The surface covered by this nanobody was formed by a helix near the target's amino terminus, the end of a later helix, and the loops beside them, with aromatic and aliphatic side chains lying next to exposed glutamates. The target was a bacterial core-binding (CB) domain-containing protein.

Target sequence: MKRFESFLAPLMEEFLTYRESQGYVLKNYKAKLQRFDDYLVENGKDSGLLDSAFFLEMRTNLKMEPVSVNITLSAVRNFFQFLVRRGYYQSNPFEMFHQ

Starting nanobody: QVQLQESGGGLVQPGGSLRLSCAASGSSVSLYIMGWYRQAPGKQREQVATITLTGFLYYADSVKGRFTISRDNAKNTVYLQMNSLKPEDTAVYYCNAPRLLRGGLVEPSWGQGTQVTVSS

The predicted pose of the binder on its target:
Amino acid sequence: MKRFESFLAPLMEEFLTYRESQGYVLKNYKAKLQRFDDYLVENGKDSGLLDSAFFLEMRTNLKMEPVSVNITLSAVRNFFQFLVRRGYYQSNPFEMFHQ
Amino acid sequence: QVQLQESGGGLVQPGGSLRLSCAASGSSVSLYIMGWYRQAPGKQREQVATITLTGFLYYADSVKGRFTISRDNAKNTVYLQMNSLKPEDTAVYYCNAPRLLRGGLVEPSWGQGTQVTVSS
């Protein structure tokens, strides 16, 4: 099984541990976060700004079905909301996204 | 700015133990994600253990159960207790304190590290 490799790996594991403690099944969420982690590594992102512009660009660069893109982005949005709640981010970079 | 200084490396036999220290100055370790990383010759640097702001502990699979990361806020120091050491643990070990991800850079600054050698 592939582990997260990006600079966010410890935080992604903290998030999934939290979701498991809340009774959520992890398999699908882990797979969607893995797609995000792969994107970070593939594009050489090992630190730096993850802002709304980054996520808008990622949305256009993900090579998957539009429904799958939306599901992946939803999982990543939830991850960043968790980061905000835990004090890692001041605001969610997805705040400017509309459905 | 936080400045970090690694210490505690050395030569040990397989099965032995070492305790690495990461002394911080200029800011409190409690304000950072604190991590230990290692790099063996010819290999990429890898995450070994991380303690997050809330105290969540992350370990690489290869060290889980043998290594323990801890934070002592009173001494402003992060430790890596390494037990049951194997030759595969031979590497230079670095500590790093990436800042919060809010609106900004997480730009790790790598020091000299501390050498750990596990050999019979």

All structures and binding effects described here were computed, not measured. Residues are numbered sequentially along each chain, without an antibody numbering scheme.

In the starting model, the binder's CDR2 lay along target Pro10, Glu13, Glu14 and Thr17, and all three CDRs touched target Tyr88. CDR3 also reached the target loop at Gly48. A script chose the replacements, making each candidate from the best design so far, here called the template. Replacements were always in the binder.

The first candidate changed threonine 52 to valine in CDR2, where the threonine touched and hydrogen-bonded to target Glu14 and Tyr88. Predicted binding was reduced, and the complex could not be modelled with confidence. Valine has nearly the shape of threonine but no hydroxyl, so it may have kept the bulk beside these polar groups without the compensating bonds.

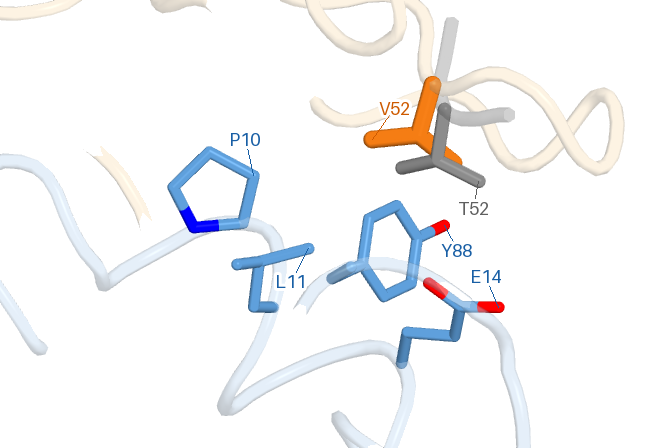
Threonine 52 to valine is shown near target Glu14 and Tyr88, with the old side chain gray, the new one orange and target residues blue. The close-ups each come from a single predicted structure, whose polar contacts are dashed; some don't hold up in repeat predictions, and the text doesn't count them.

The next candidate combined threonine 52 to glycine with proline 98 to phenylalanine and valine 106 to isoleucine. Unlike Thr52, neither of the two CDR3 residues had made lasting contact with the target. The combination was computed to be favorable and became the template. Gly52 only grazed target Tyr88, which gained a hydrogen bond from binder Thr54. Phe98 rested on target Phe7, while Ile106 met Phe7, Ser47 and Leu50 and formed a main-chain hydrogen bond with Gly48. New hydrophobic burial around Phe7 probably helped, although no single replacement could be credited.

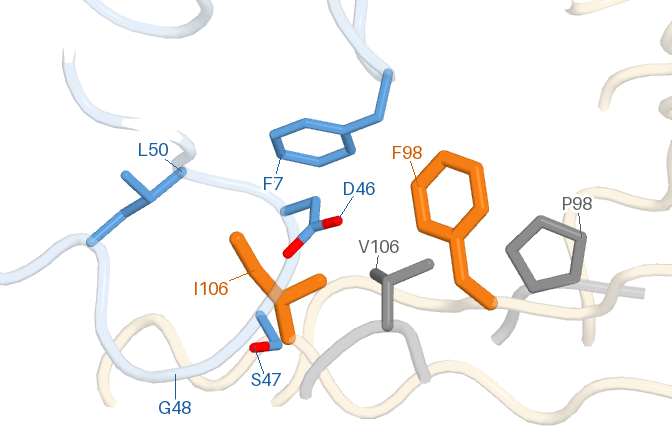
Valine 106 to isoleucine and proline 98 to phenylalanine are shown with target Phe7, Ser47, Gly48 and Leu50.

Phenylalanine 98 to serine, glycine 104 to leucine and leucine 105 to valine were then made together. Phe98 had covered target Phe7, the Gly104 backbone had bonded to target Leu50 and Tyr89, and Leu105 had lain against target Gly48 and Leu49. Predicted binding was greatly reduced, with no reliable placement of the binder. Losing the aromatic ring or crowding the glycine's position could each have contributed.

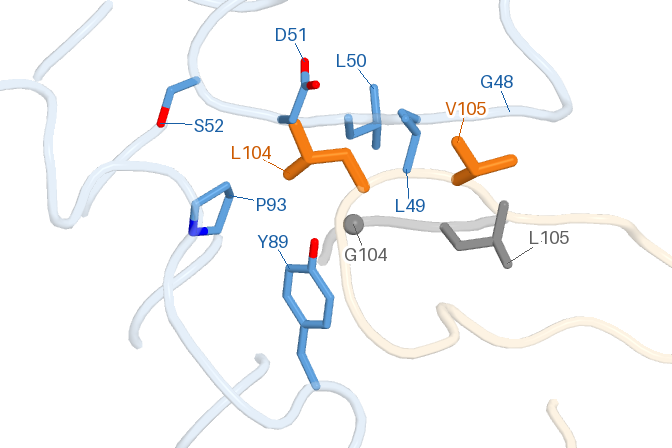
Glycine 104 to leucine and leucine 105 to valine are overlaid on the template's pose near target Gly48, Leu49, Leu50 and Tyr89.

Another candidate carried isoleucine 33 to serine, threonine 54 to isoleucine and leucine 105 to asparagine. On the target, Ile33 had touched Leu11 and Tyr88, Thr54 had hydrogen-bonded to Glu14 and Tyr88, and Leu105 had touched Gly48 and Leu49. This set was computed to be strongly unfavorable and gave no trustworthy complex. It put polar groups at two packing positions and removed a bonding hydroxyl, plausibly mismatching the surface in several places.

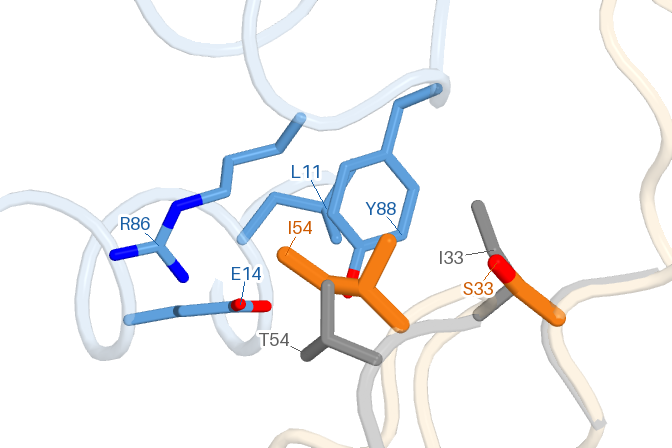
Threonine 54 to isoleucine and isoleucine 33 to serine are overlaid on the template's pose beside target Leu11, Glu14, Arg86 and Tyr88.

Leucine 53 to asparagine came with arginine 102 to tyrosine and glycine 104 to asparagine. Leu53 had held target Tyr88 through packing and a backbone hydrogen bond, Arg102 had brushed target Gln90, and Gly104 had bonded to target Leu50 and Tyr89. Predicted binding was sharply reduced, and the binding mode was uncertain. Less hydrophobic cover for Tyr88 and an added side chain at binder position 104 were both possible causes.

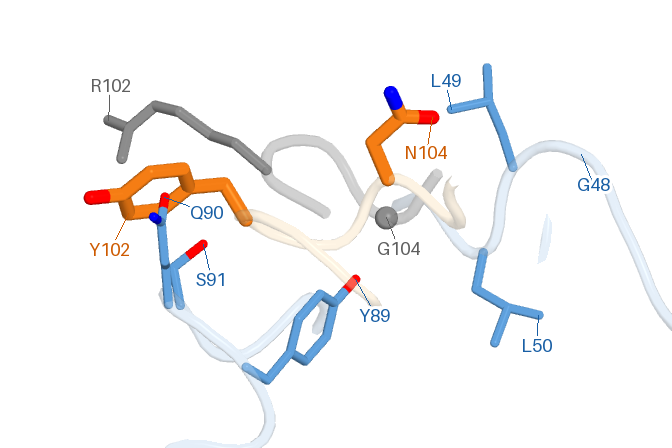
Glycine 104 to asparagine and arginine 102 to tyrosine are overlaid on the template's pose near target Leu50, Tyr89 and Gln90.

Next came threonine 50 to isoleucine, leucine 53 to methionine and leucine 100 to proline, at positions that had contacted target Pro10, Tyr88 and Tyr89, respectively. The result was computed to be highly unfavorable. No dependable model emerged to show why, though proline restricts the backbone and might have distorted CDR3.

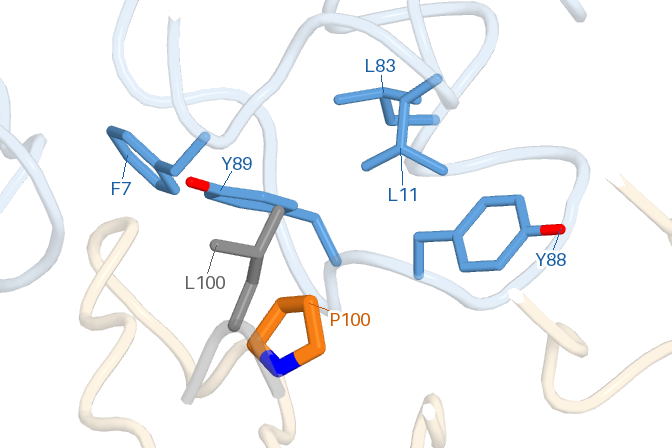
Leucine 100 to proline is shown with target Phe7, Leu11, Tyr88 and Tyr89.

Threonine 54 to arginine was tried with leucine 105 to isoleucine and isoleucine 106 to histidine. Thr54 had bridged target Glu14 and Tyr88, while Leu105 and Ile106 had lined the target loop around Gly48, with Ile106 also reaching Phe7. Predicted binding was much reduced, and the binder could not be placed confidently. Arginine may have been too long to replace the threonine's bonds, and histidine too polar for the patch at Phe7.

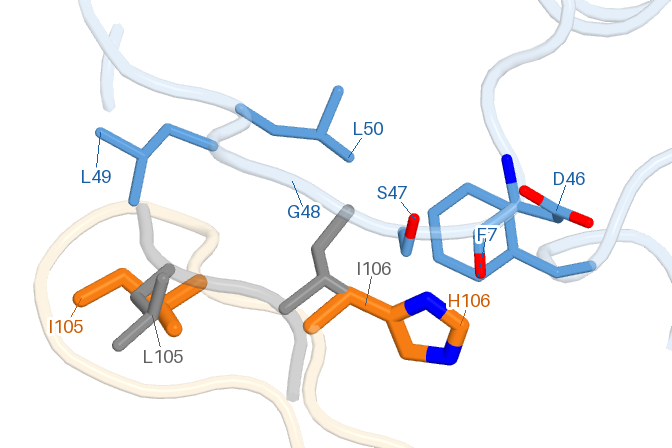
Isoleucine 106 to histidine and leucine 105 to isoleucine are shown beside target Phe7 and the loop from Asp46 to Leu50.

In CDR1, isoleucine 33 to valine shortened a side chain that had rested against target Leu11 and Tyr88. Predicted binding was improved, and this candidate became the template. Val33 kept the Tyr88 contact and remained branched and hydrophobic, but the contacts did not explain the gain.

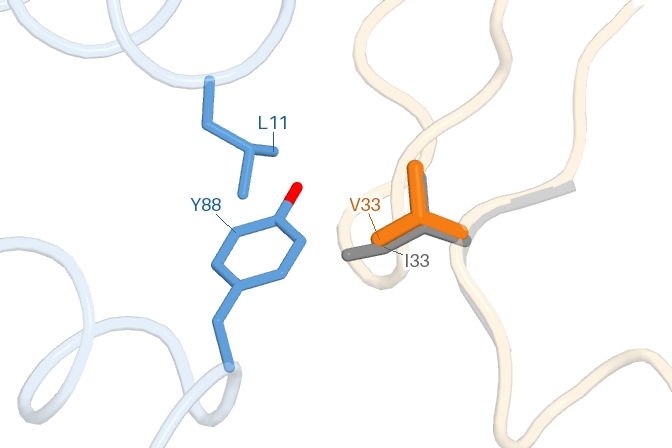
Isoleucine 33 to valine is shown with target Leu11 and Tyr88.

Leucine 53 to glutamate altered the residue that leaned on target Tyr88 and bonded to it through the backbone. The replacement was computed to be strongly unfavorable, leaving no convincing pose. Because it was made alone, it suggested that a charged carboxylate was a poor substitute for leucine against this ring.

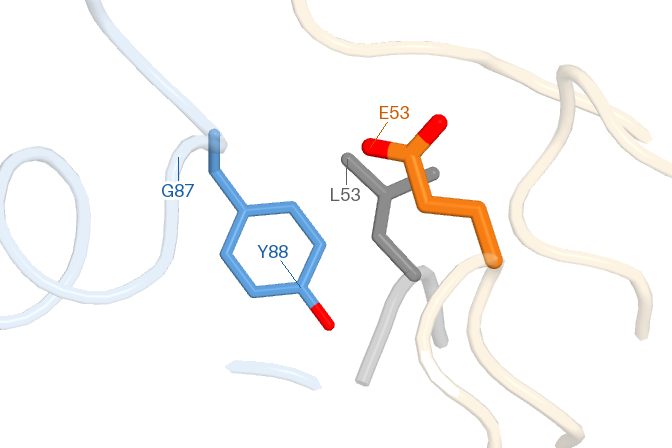
Leucine 53 to glutamate is shown with target Gly87 and Tyr88.

The following candidate joined glycine 52 to leucine, phenylalanine 98 to leucine and leucine 105 to glycine. On the target, Gly52 had skimmed Tyr88, Phe98 had covered Phe7 and Leu11, and Leu105 had met Gly48 and Leu49. Predicted binding was reduced. Leu52 reached target Pro10, Leu11 and Glu14, but binder Leu53 lost its backbone bond to target Tyr88, and binder Thr54 no longer packed against Arg86 or Tyr88. Leu98 and Gly105 scarcely reached their former partners. These losses apparently outweighed the new packing, which also included binder Leu100 on target Tyr88.

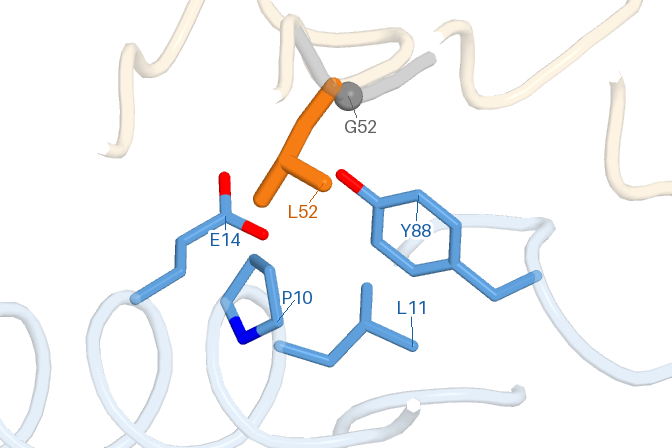
Glycine 52 to leucine is shown among target Pro10, Leu11, Glu14 and Tyr88.

Tyrosine 58 to leucine, leucine 105 to arginine and proline 108 to asparagine followed. On the target, Tyr58 had touched Arg3, Pro10 and Glu13, Leu105 had touched Gly48 and Leu49, and Pro108 had touched Ser47. The set was computed to be favorable and was carried forward as the template. Leu58 kept target Pro10 and Glu13, Arg105 kept Leu49, and Asn108 hydrogen-bonded to the backbone of Asp46. Elsewhere, binder Leu100 gained contact with target Phe7, while binder Gln47 left Pro10. The added bond and the extra cover on Phe7 may have helped, but the replacements were not tested separately.

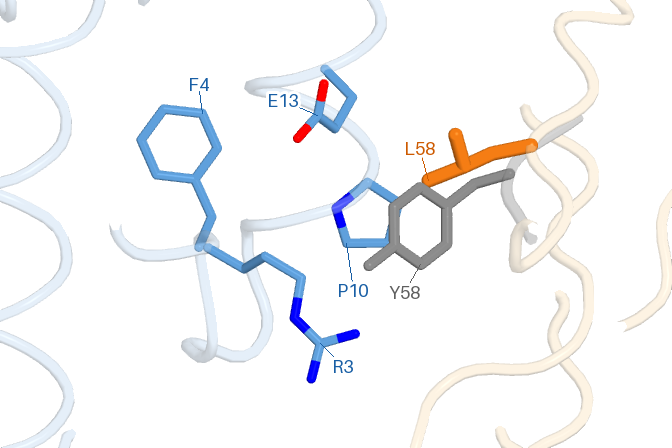
Tyrosine 58 to leucine is shown with target Arg3, Phe4, Pro10 and Glu13.

Glycine 104 to aspartate added a side chain where the binder's main chain paired with that of target Leu50. Predicted binding was reduced. Asp104 nevertheless preserved that bond, touched target Asp51, and hydrogen-bonded to target Tyr89 and Ser91. The extra bonds may not have repaid the cost of bringing two carboxylates together or of losing glycine's backbone freedom.

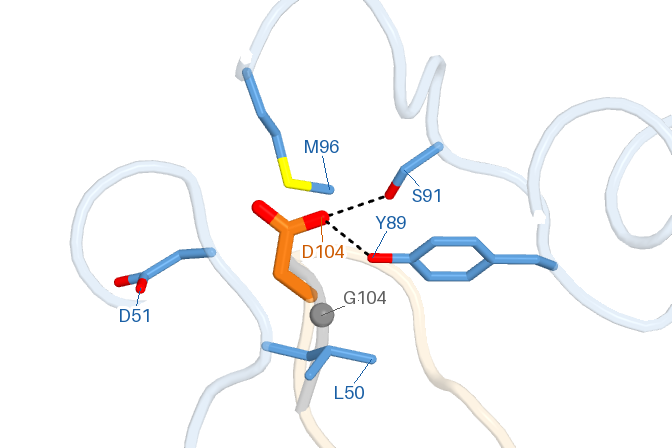
Glycine 104 to aspartate is shown with target Leu50, Asp51, Tyr89 and Ser91.

Leucine 53 to phenylalanine was combined with leucine 101 to isoleucine and glycine 104 to serine. Leu53 had packed against and bonded to target Tyr88, Leu101 had just reached target Tyr89, and Gly104 had paired with target Leu50. This candidate was computed to be markedly unfavorable. Phe53 contacted target Gly87 and Tyr88 but lacked the backbone bond, and Ile101 stayed peripheral. Ser104 kept the Leu50 pairing, touched target Asp51 and bonded to Tyr89. The missing bond to Tyr88 could have mattered, as could the loss of glycine, even to a small neutral residue.

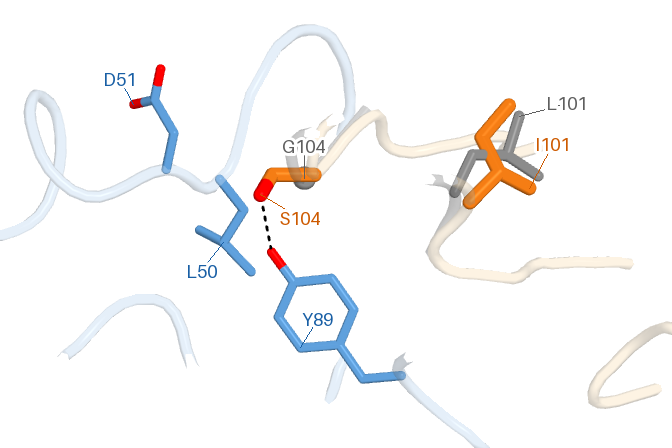
Glycine 104 to serine and leucine 101 to isoleucine are shown with target Leu50, Asp51 and Tyr89.

Glycine 52 to tryptophan changed a position that had made only glancing contact with target Tyr88. Predicted binding was severely reduced, and no well-defined complex was obtained. The indole probably found too little room against the target helix, consistent with the poorer results of the valine and leucine candidates.

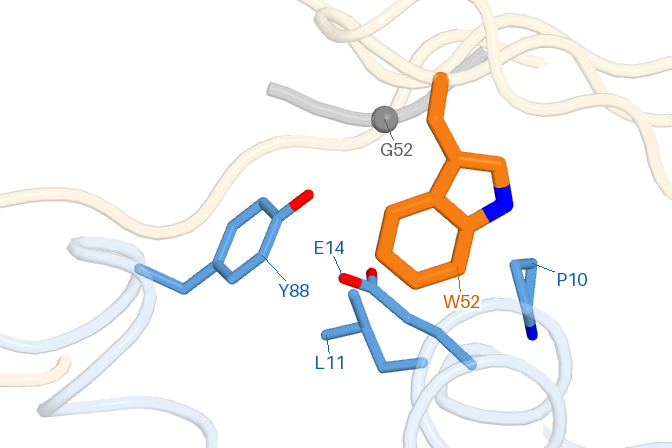
Glycine 52 to tryptophan is shown with target Pro10, Leu11, Glu14 and Tyr88.

Isoleucine 106 to arginine replaced a residue that sat among target Phe7, Asp46, Ser47, Gly48 and Leu50 and shared a main-chain bond with Gly48. It was computed to be strongly unfavorable. The binder adopted a different pose, in which Arg106 had no persistent partner. A long, charged side chain seemed unable to stand in for compact hydrophobic packing here.

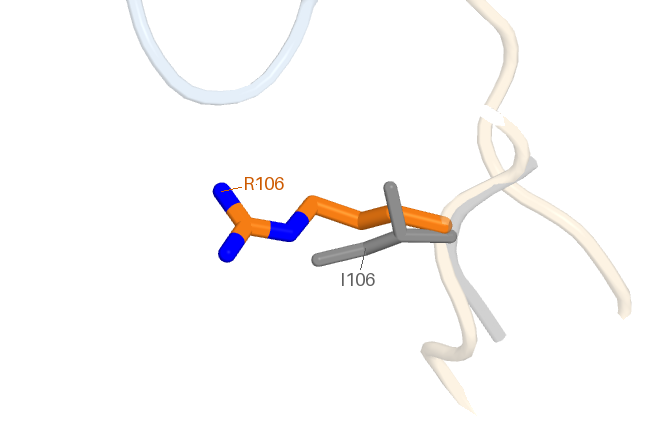
Isoleucine 106 to arginine is shown with the template overlaid on the candidate's pose.

Phenylalanine 56 to proline was made with glycine 104 to proline and arginine 105 to tyrosine. On the target, Phe56 had lain across Glu13, Glu14 and Thr17, Gly104 had bonded to Leu50, and Arg105 had touched Leu49. Predicted binding was greatly reduced, with no reliable structure to inspect. Proline has no amide hydrogen and little flexibility, so it may have disturbed either loop, besides removing an aromatic ring from the target helix.

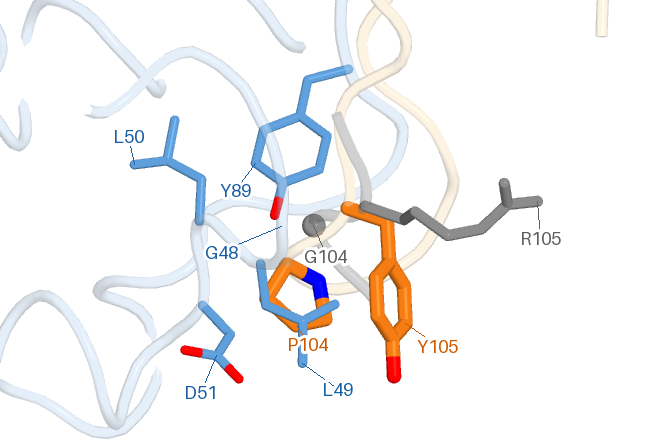
Glycine 104 to proline and arginine 105 to tyrosine are overlaid on the template's pose near target Leu49, Leu50, Asp51 and Tyr89.

The best design overall was the template carrying Val33, Gly52, Leu58, Phe98, Arg105, Ile106 and Asn108. Its predicted binding was greatly improved over the starting nanobody, and its interface was modelled with confidence.

Final nanobody: QVQLQESGGGLVQPGGSLRLSCAASGSSVSLYVMGWYRQAPGKQREQVATIGLTGFLLYADSVKGRFTISRDNAKNTVYLQMNSLKPEDTAVYYCNAFRLLRGGRIENSWGQGTQVTVSS

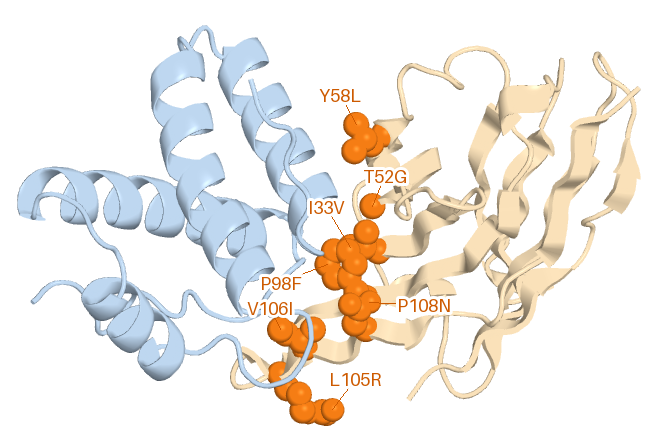
The whole final complex is shown with the target pale blue, the binder pale orange and the side chains that differ from the start as orange spheres.

Taken together, the predictions favored a binder that covered both Phe7 and Tyr88 of the target and paired with the backbone of its loop from Asp46 to Leu50. In CDR3, this meant hydrophobic Phe98, Leu100 and Ile106 around target Phe7, main-chain bonds from Gly104 and Ile106, and a hydrogen bond from Asn108. Binder position 105 accommodated leucine or arginine, both able to lay aliphatic carbon against target Leu49. Around target Tyr88, the favored binder residues were a small hydrophobic Val33, an aliphatic Leu53 with its backbone bond intact, and Thr54, which also bonded to target Glu14. Binder Thr50, Phe56 and Leu58 supplied the packing along the helix.

The predictions also favored glycine at binder positions 52 and 104. The clearest things to avoid, each seen in a single replacement, were valine or tryptophan at 52, glutamate at 53, aspartate at 104 and arginine at 106. New prolines in the contacting loops were disfavored too, though they were only tried alongside other changes.